Target, a phage tail tape measure protein from Brachyspira: ETSVDGLTSVTNAYGTEVLNVNRASDIMFQTVKLGKTDFTQLSKSLFNVIPTASALGVQFEDIGAAIAVMTAQGTPTSVATTQIRQALVELNKEGSTTDKAFREIAGTSFKEFIEQGGTLQEALQMLAEKAAKSGKDVSSMFSSVESGNAALALSGK

Starting binder: SATRESVRSIIEEFLDEIEASGGYDEEAFERASERLIRYYEEAASEGDDELEYLLYRYYIFLLFLFSAKSPEEFRRLFRALRRFLREQQ

This is the structural model for those sequences.
């Protein structure tokens, strides 16, 4: 992606937004191709997770990949989006068990980690490694069953 | 059945609702999204690949507007969608 620093024009701004929409459209297609889901199920369920992901700066690509993995494992699309959202909420909730564990590993909040170029899968793998040092799986770092299920599904990559 | 004009009308209604409400309107987004989903299913069953891709892009625009992180991002996306809509005439 080309930086727009030092560039100002309606054409550049319009072209950038359309390019982002085209890219997200392609990723949604890949999610359908690689997972056990379809456009209709995704379109009905993405509202559950995308606003939260966007607020945290988590890329659409990472959410699509997560849904593909979870649905391929048999999780229904609407359940996958809800579980991912819950994991994001716990990662971002100041003072939560998950937030504290992540800060101990990364030295930053989850949101700062993402802003610096980190990914959701990387954060979950870091938490899984921390849990493994205590003989536990990654779900031990989360307080809800939903968040733990998302973390288990996504940290095996 | 889905046509470029009927889909364009969905997006025009959505944009008008957003302007009337002054911004974020979850119900407007949900109504537009449900209509786009139905038209996508029709386009796919009829093999209209160009309309399918167009519906996909409209849906993503709506999702990005709904998920905008700031008023500035919302305004950029809103203007981009309105221009995109005009270019589909």
């Amino acid at each position: 992606e080309t930086s727009v620093d030092g560039l100002t024009s309606v054409t550049n701004a319009y072209g950038t937004e359309v390019l982002n929409v085209n890219r997200a459209s392609d990723i949604m297609f890949q999610t359908v191709k690689l997972g056990k889901t379809d456009f209709t199920q995704l379109s009905k369920s993405l509202f559950n997770v995308i606003p939260t992901a966007s607020a945290l700066g988590v890329q659409f690509e990472d959410i699509g990949a997560a849904i593909a993995v979870m649905t391929a494992q048999g999780t229904p699309t609407s359940v996958a989006t809800t579980q991912i959202r819950q994991a994001l909420v716990e990662l971002n909730k100041e003072g939560s068990t998950t937030d504290k564990a992540f800060r101990e590993i990364a030295g930053t909040s989850f949101k700062e980690f993402i802003e610096q170029g980190g990914t959701l899968q990387e954060a979950l793998q870091m938490l899984a490694e921390k849990a493994a040092k205590s003989g536990k799986d990654v779900s031990s770092m989360f307080s809800s069953v939903e968040s733990g299920n998302a973390a288990l599904a996504l940290s095996g990559k | 059945s889905a046509t470029r004009e009927s889909v364009r009308s969905i997006i025009e209604e959505f944009l008008d609702e957003i302007e009337a409400s002054g911004g974020y309107d979850e119900e407007a987004f949900e109504r537009a999204s449900e209509r786009l989903i139905r038209y996508y299913e029709e386009a796919a069953s009829e093999g209209d690949d160009e309309l399918e891709y167009l519906l996909y892009r409209y849906y993503i625009f709506l999702l990005f507007l709904f998920s905008a992180k700031s008023p500035e991002e919302f305004r950029r996306l809103f203007r981009a969608l309105r221009r995109f809509l005009r270019e589909q005439q």

All structures and outcomes here were predicted by computer, and none has been tested experimentally.

## Mutant 1

In the L63Q/F66R mutant, predicted recognition of the target was far poorer than for the starting design. On the binder's third helix, L63 had rested against target L46, F47 and I50, and F66 against target P51. Polar side chains probably suited this greasy patch badly, though no reliable pose emerged.

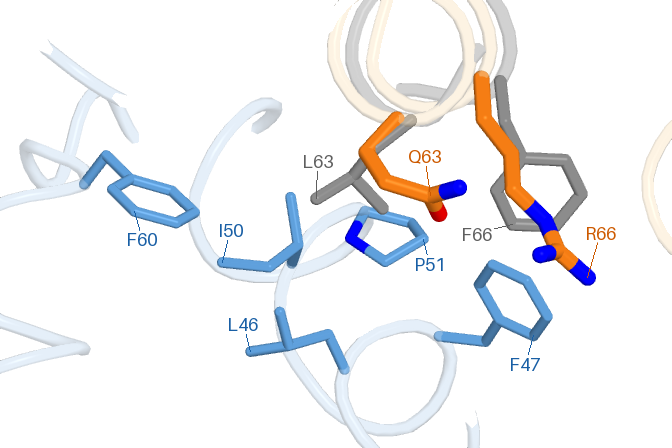
L63Q/F66R overlaid on the earlier pose near target L46, F47, I50 and P51, with old side chains gray, new ones orange and target residues blue. The close-ups each come from a single predicted structure, whose polar contacts are dashed; some don't hold up in repeat predictions, and the text doesn't count them.

## Mutant 2

I'd call I37E/Y59D/I60Y a heavy loser for predicted binding. Binder I37 had met target T40 and S43, Y59 had covered target M28, F39 and S43, and I60 had sat against target V21, A24, S25 and F60. The placement became uncertain, perhaps through burying acids or crowding position 60.

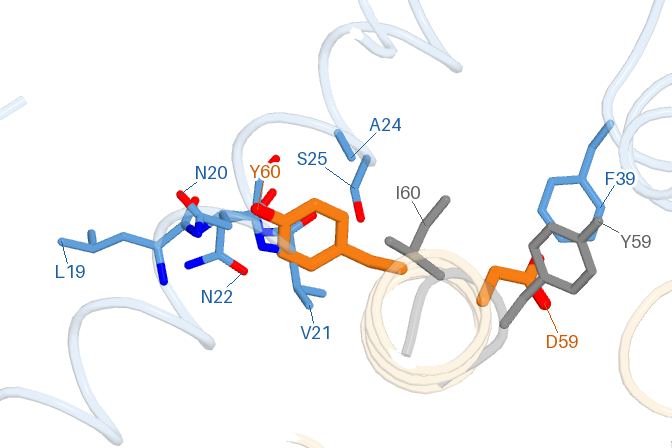
I60Y and Y59D overlaid on the earlier pose near target V21, A24, S25 and F39.

## Mutant 3

Y40L/R76Q/L77V sent predicted binding down from the starting design. Binder Y40 had touched target F39, while on the fourth helix R76 had formed a salt bridge to target E17, with L77 alongside. Losing that charge pair may have mattered, but the pose was too doubtful to say.

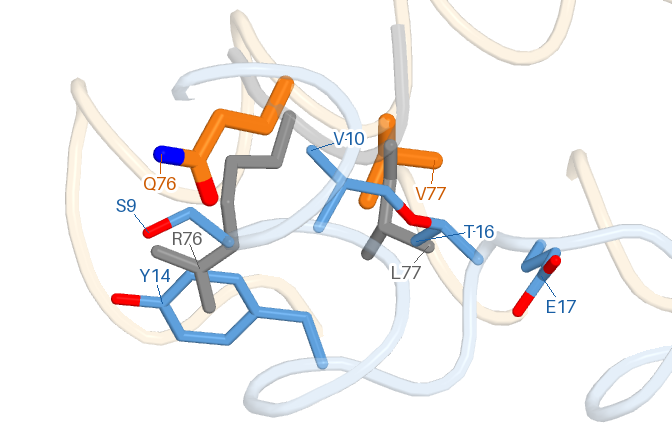
R76Q and L77V near target Y14 and E17.

## Mutant 4

With R57K/I60A/F64L, recognition was predicted to improve, making this the best design so far. All three lay on the third helix. K57 only grazed target V21, which arginine had leaned on; A60 kept target A24 and S25, and L64 kept target N20 and V21.

Elsewhere, binder Y53, L63 and A80 gained target F29, F60 and Y14, respectively. I suspect the smaller side chains together let the helices settle more snugly.

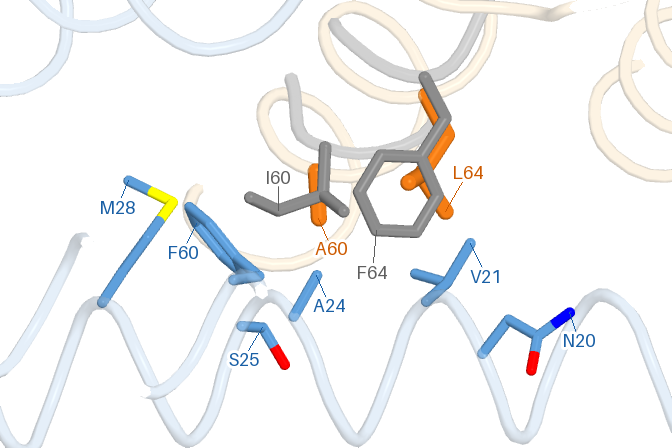
I60A and F64L beside target N20, V21, A24 and S25.

## Mutant 5

The E41R/L55V/L64F change badly hurt predicted binding relative to mutant 4. Binder position 41 lost its hydrogen bond to target T40, and position 55 its faint touch on target F39. The binder adopted another pose, with F64 against target L7, T11 and V21. The starting design had accommodated F64, so I would hesitate to blame that ring alone.

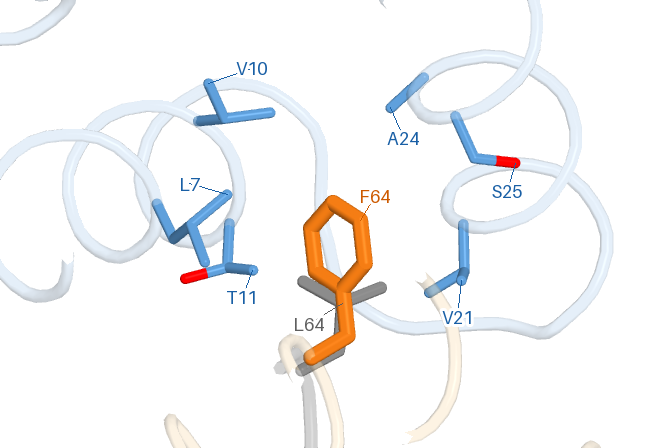
L64F near target L7, T11 and V21, with the old binder overlaid on the new pose.

## Mutant 6

The computed verdict on L36Y/Y53F was strongly detrimental compared with mutant 4. Binder L36 had just brushed target F39, and Y53 had lain against target F29. No dependable pose remained. Tyrosine may have been too bulky at 36, but the contacts left the cause open.

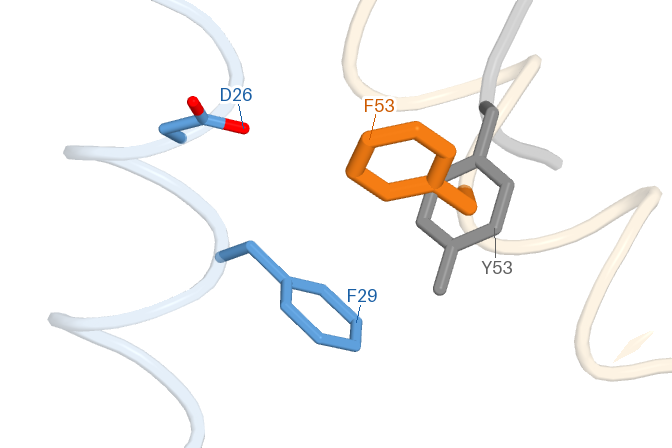
Y53F near target D26 and F29.

## Mutant 7

In the Y59I/F66Q/F84Q mutant, predicted recognition was much poorer than in mutant 4. Binder I59 kept only target F39, giving up M28, F47 and S43, including a backbone hydrogen bond to the last. Q66 stayed on target F47 and P51, adding I50 and a hydrogen bond to the F47 backbone, while position 84 still skimmed target Y14. Thinner hydrophobic coverage may have outweighed the new bond.

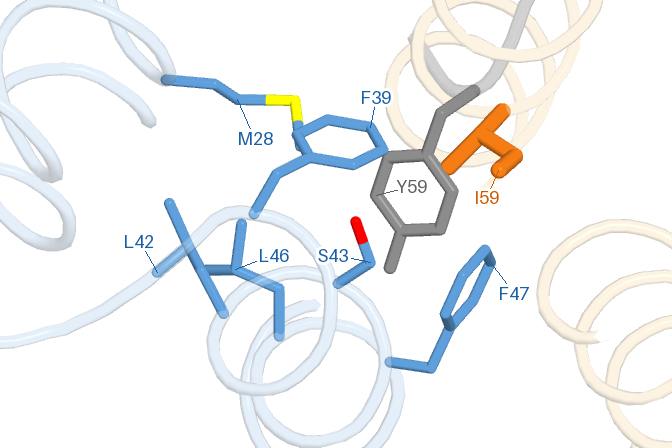
Y59I among target M28, F39, S43 and F47.

## Mutant 8

I'd call F66W/S67A a winner for predicted binding, and it replaced mutant 4 as the best design so far. Binder W66 preserved the packing on target F47 and P51 and added a hydrogen bond to the F47 backbone. Where serine had made only glancing contact, A67 sat against target I50, its backbone hydrogen-bonding to target S54.

Tryptophan offers a broad ring and a donor together, which plausibly suited this spot, though alanine may have shared the credit.

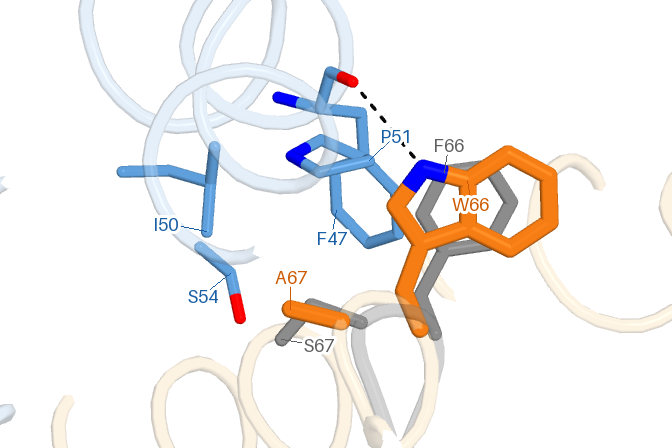
F66W and S67A beside target F47, I50, P51 and S54.

## Mutant 9

L63K/K69R/E87D took predicted binding far below mutant 8. Binder L63 had nestled among target L46, F47 and F60, loop residue K69 had touched target S54, and E87 had hydrogen-bonded to target Y14. No credible pose resulted. The other two substitutions were conservative, so I suspect the charge placed in a hydrophobic pocket.

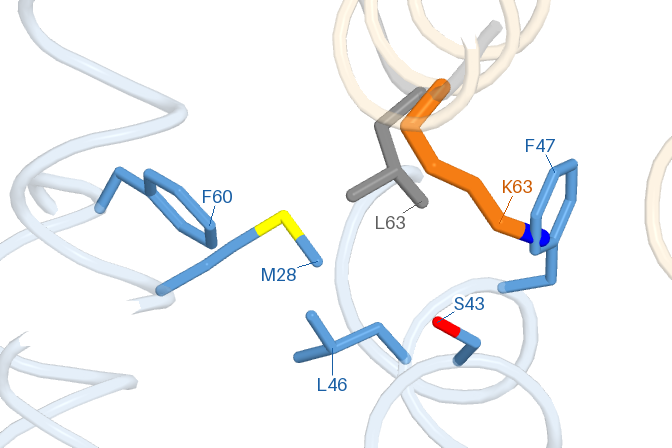
L63K overlaid on the earlier pose near target L46, F47 and F60.

## Mutant 10

With Y40K/Y56H, recognition was expected to deteriorate sharply from mutant 8. Binder K40 still reached target F39, and H56 retained target M28, F29 and F39 while adding S25. Binder F29 and I37 lost target F47 and K44, respectively. These shifts hardly explained the drop; perhaps the more polar side chains covered the target's phenylalanines less well.

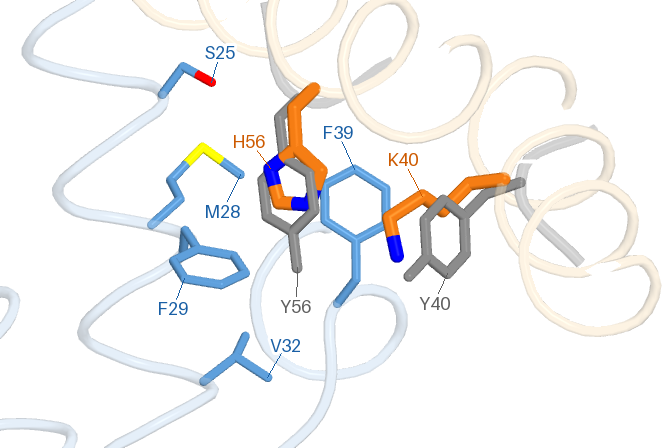
Y56H and Y40K near target M28, F29 and F39.

## Mutant 11

The E12R/Y59V change helped predicted binding, displacing mutant 8 as the best design so far. Position 12, on the binder's first helix, made no lasting target contact before or after. V59 held target M28, F39 and S43 but released F47, which binder S33 and L62 took up as binder F29 let go.

Valine may have allowed repacking around that ring, although an indirect effect of R12 remained possible. Isoleucine's different partner substitutions in mutant 7 prevented a fair comparison.

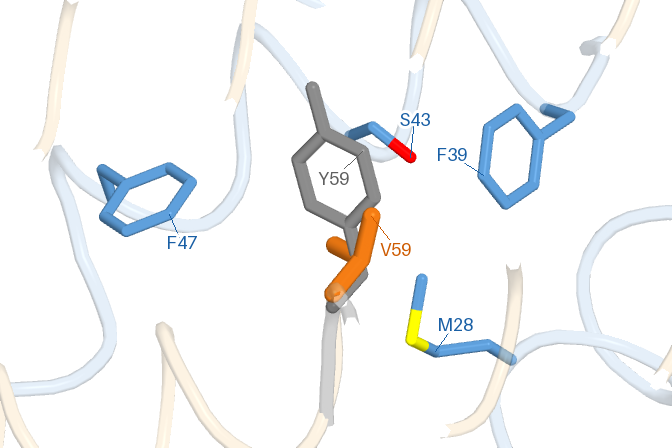
Y59V among target M28, F39, S43 and F47.

## Mutant 12

S33M/Y53F/F61D was computed to be detrimental against mutant 11. Binder M33 added target S43 to its F47 contact, F53 left target F29 and barely reached D26, and D61 stayed against target V21. Binder L62 lost target F47, and E87 its hydrogen bond to target Y14. An acid against valine seemed a poor match, but nothing isolated its effect.

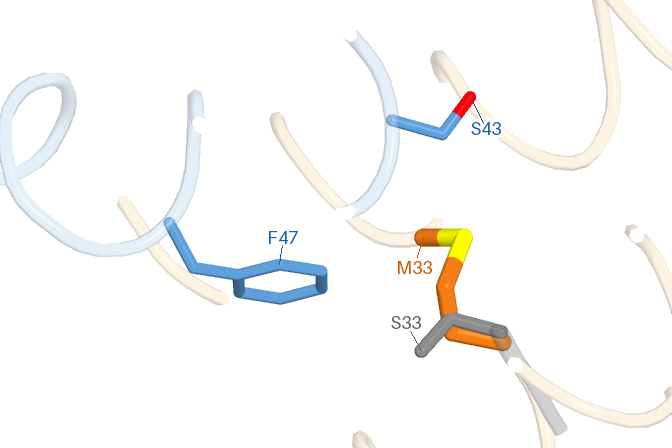
S33M beside target S43 and F47.

## Mutant 13

In the E41D/L63R mutant, predicted recognition was far poorer than in mutant 11. Binder E41 had hydrogen-bonded to target T40, and L63 had filled the space by target M28, L46 and F47. Aspartate may have been too short, but I lean toward blaming arginine: as with glutamine and lysine at 63, no trustworthy pose survived.

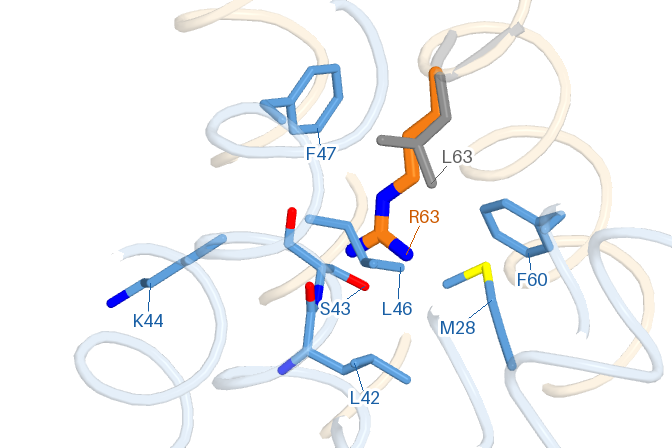
L63R overlaid on the earlier pose near target M28, L46 and F47.

## Mutant 14

I'd call Y53H/R83Q roughly neutral for predicted binding, so mutant 11 stayed. Binder H53 loosened the contact with target F29, while Q83 lay against target Y14 as arginine had. Neither close packing at 53 nor a charge at 83 appeared essential.

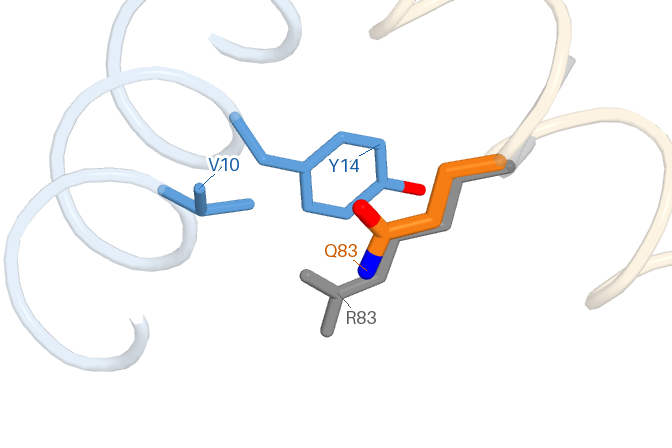
R83Q beside target V10 and Y14.

## Mutant 15

Y56W/W66H brought predicted binding down from mutant 11. Binder W56 added target V32 to M28, F29 and F39. H66 kept target F47 but lost its backbone hydrogen bond and the contact with target P51. That loss may have outweighed any gain at 56.

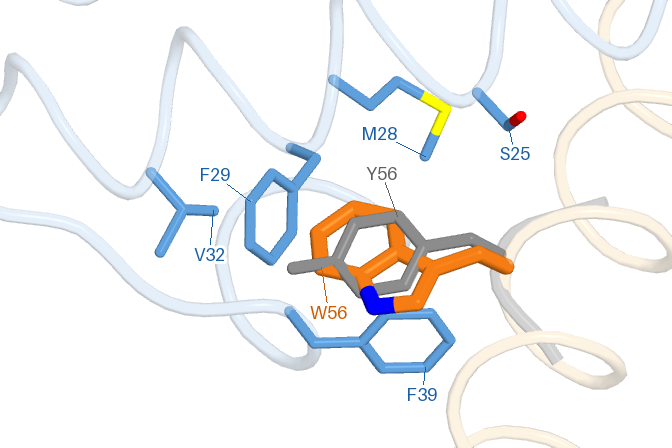
Y56W among target M28, F29, V32 and F39.

## What the target wants

The best design overall was mutant 11, which carried E12R/R57K/Y59V/I60A/F64L/F66W/S67A and was predicted to bind far better than the start, with a confidently modelled interface.

Final binder: SATRESVRSIIREFLDEIEASGGYDEEAFERASERLIRYYEEAASEGDDELEYLLYKYVAFLLLLWAAKSPEEFRRLFRALRRFLREQQ

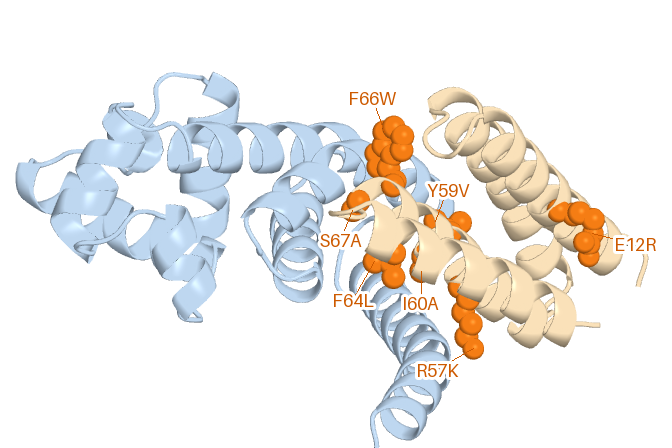
The final complex, with the target pale blue, the binder pale orange and side chains differing from the start as orange spheres.

The predictions favored a largely hydrophobic third helix laid across the target's helices. Its anchors were leucine at 63 against target M28, L46 and F47, and tryptophan at 66 on target F47 and P51. Tyrosines at 40 and 56 covered target F39, and F61 met target V21. Compact side chains were preferred between these: V59 by target M28 and F39, A60 by target A24 and S25, L64 by target N20 and V21, and A67 by target I50.

Around the edge, the favored design paired binder E41 with target T40, K57 with target N22, R76 with target E17, and E87 with target Y14. Positions 53 and 83 had some latitude.

The predictions argued most consistently against polar or charged residues at 63 and against replacing the large aromatic at 66 with arginine, glutamine or histidine. More tentatively, they disfavored acids at 59 and 61, bulk at 60, and loss of the tyrosines at 40 and 56. Every substitution came with others, so each preference remains an inference.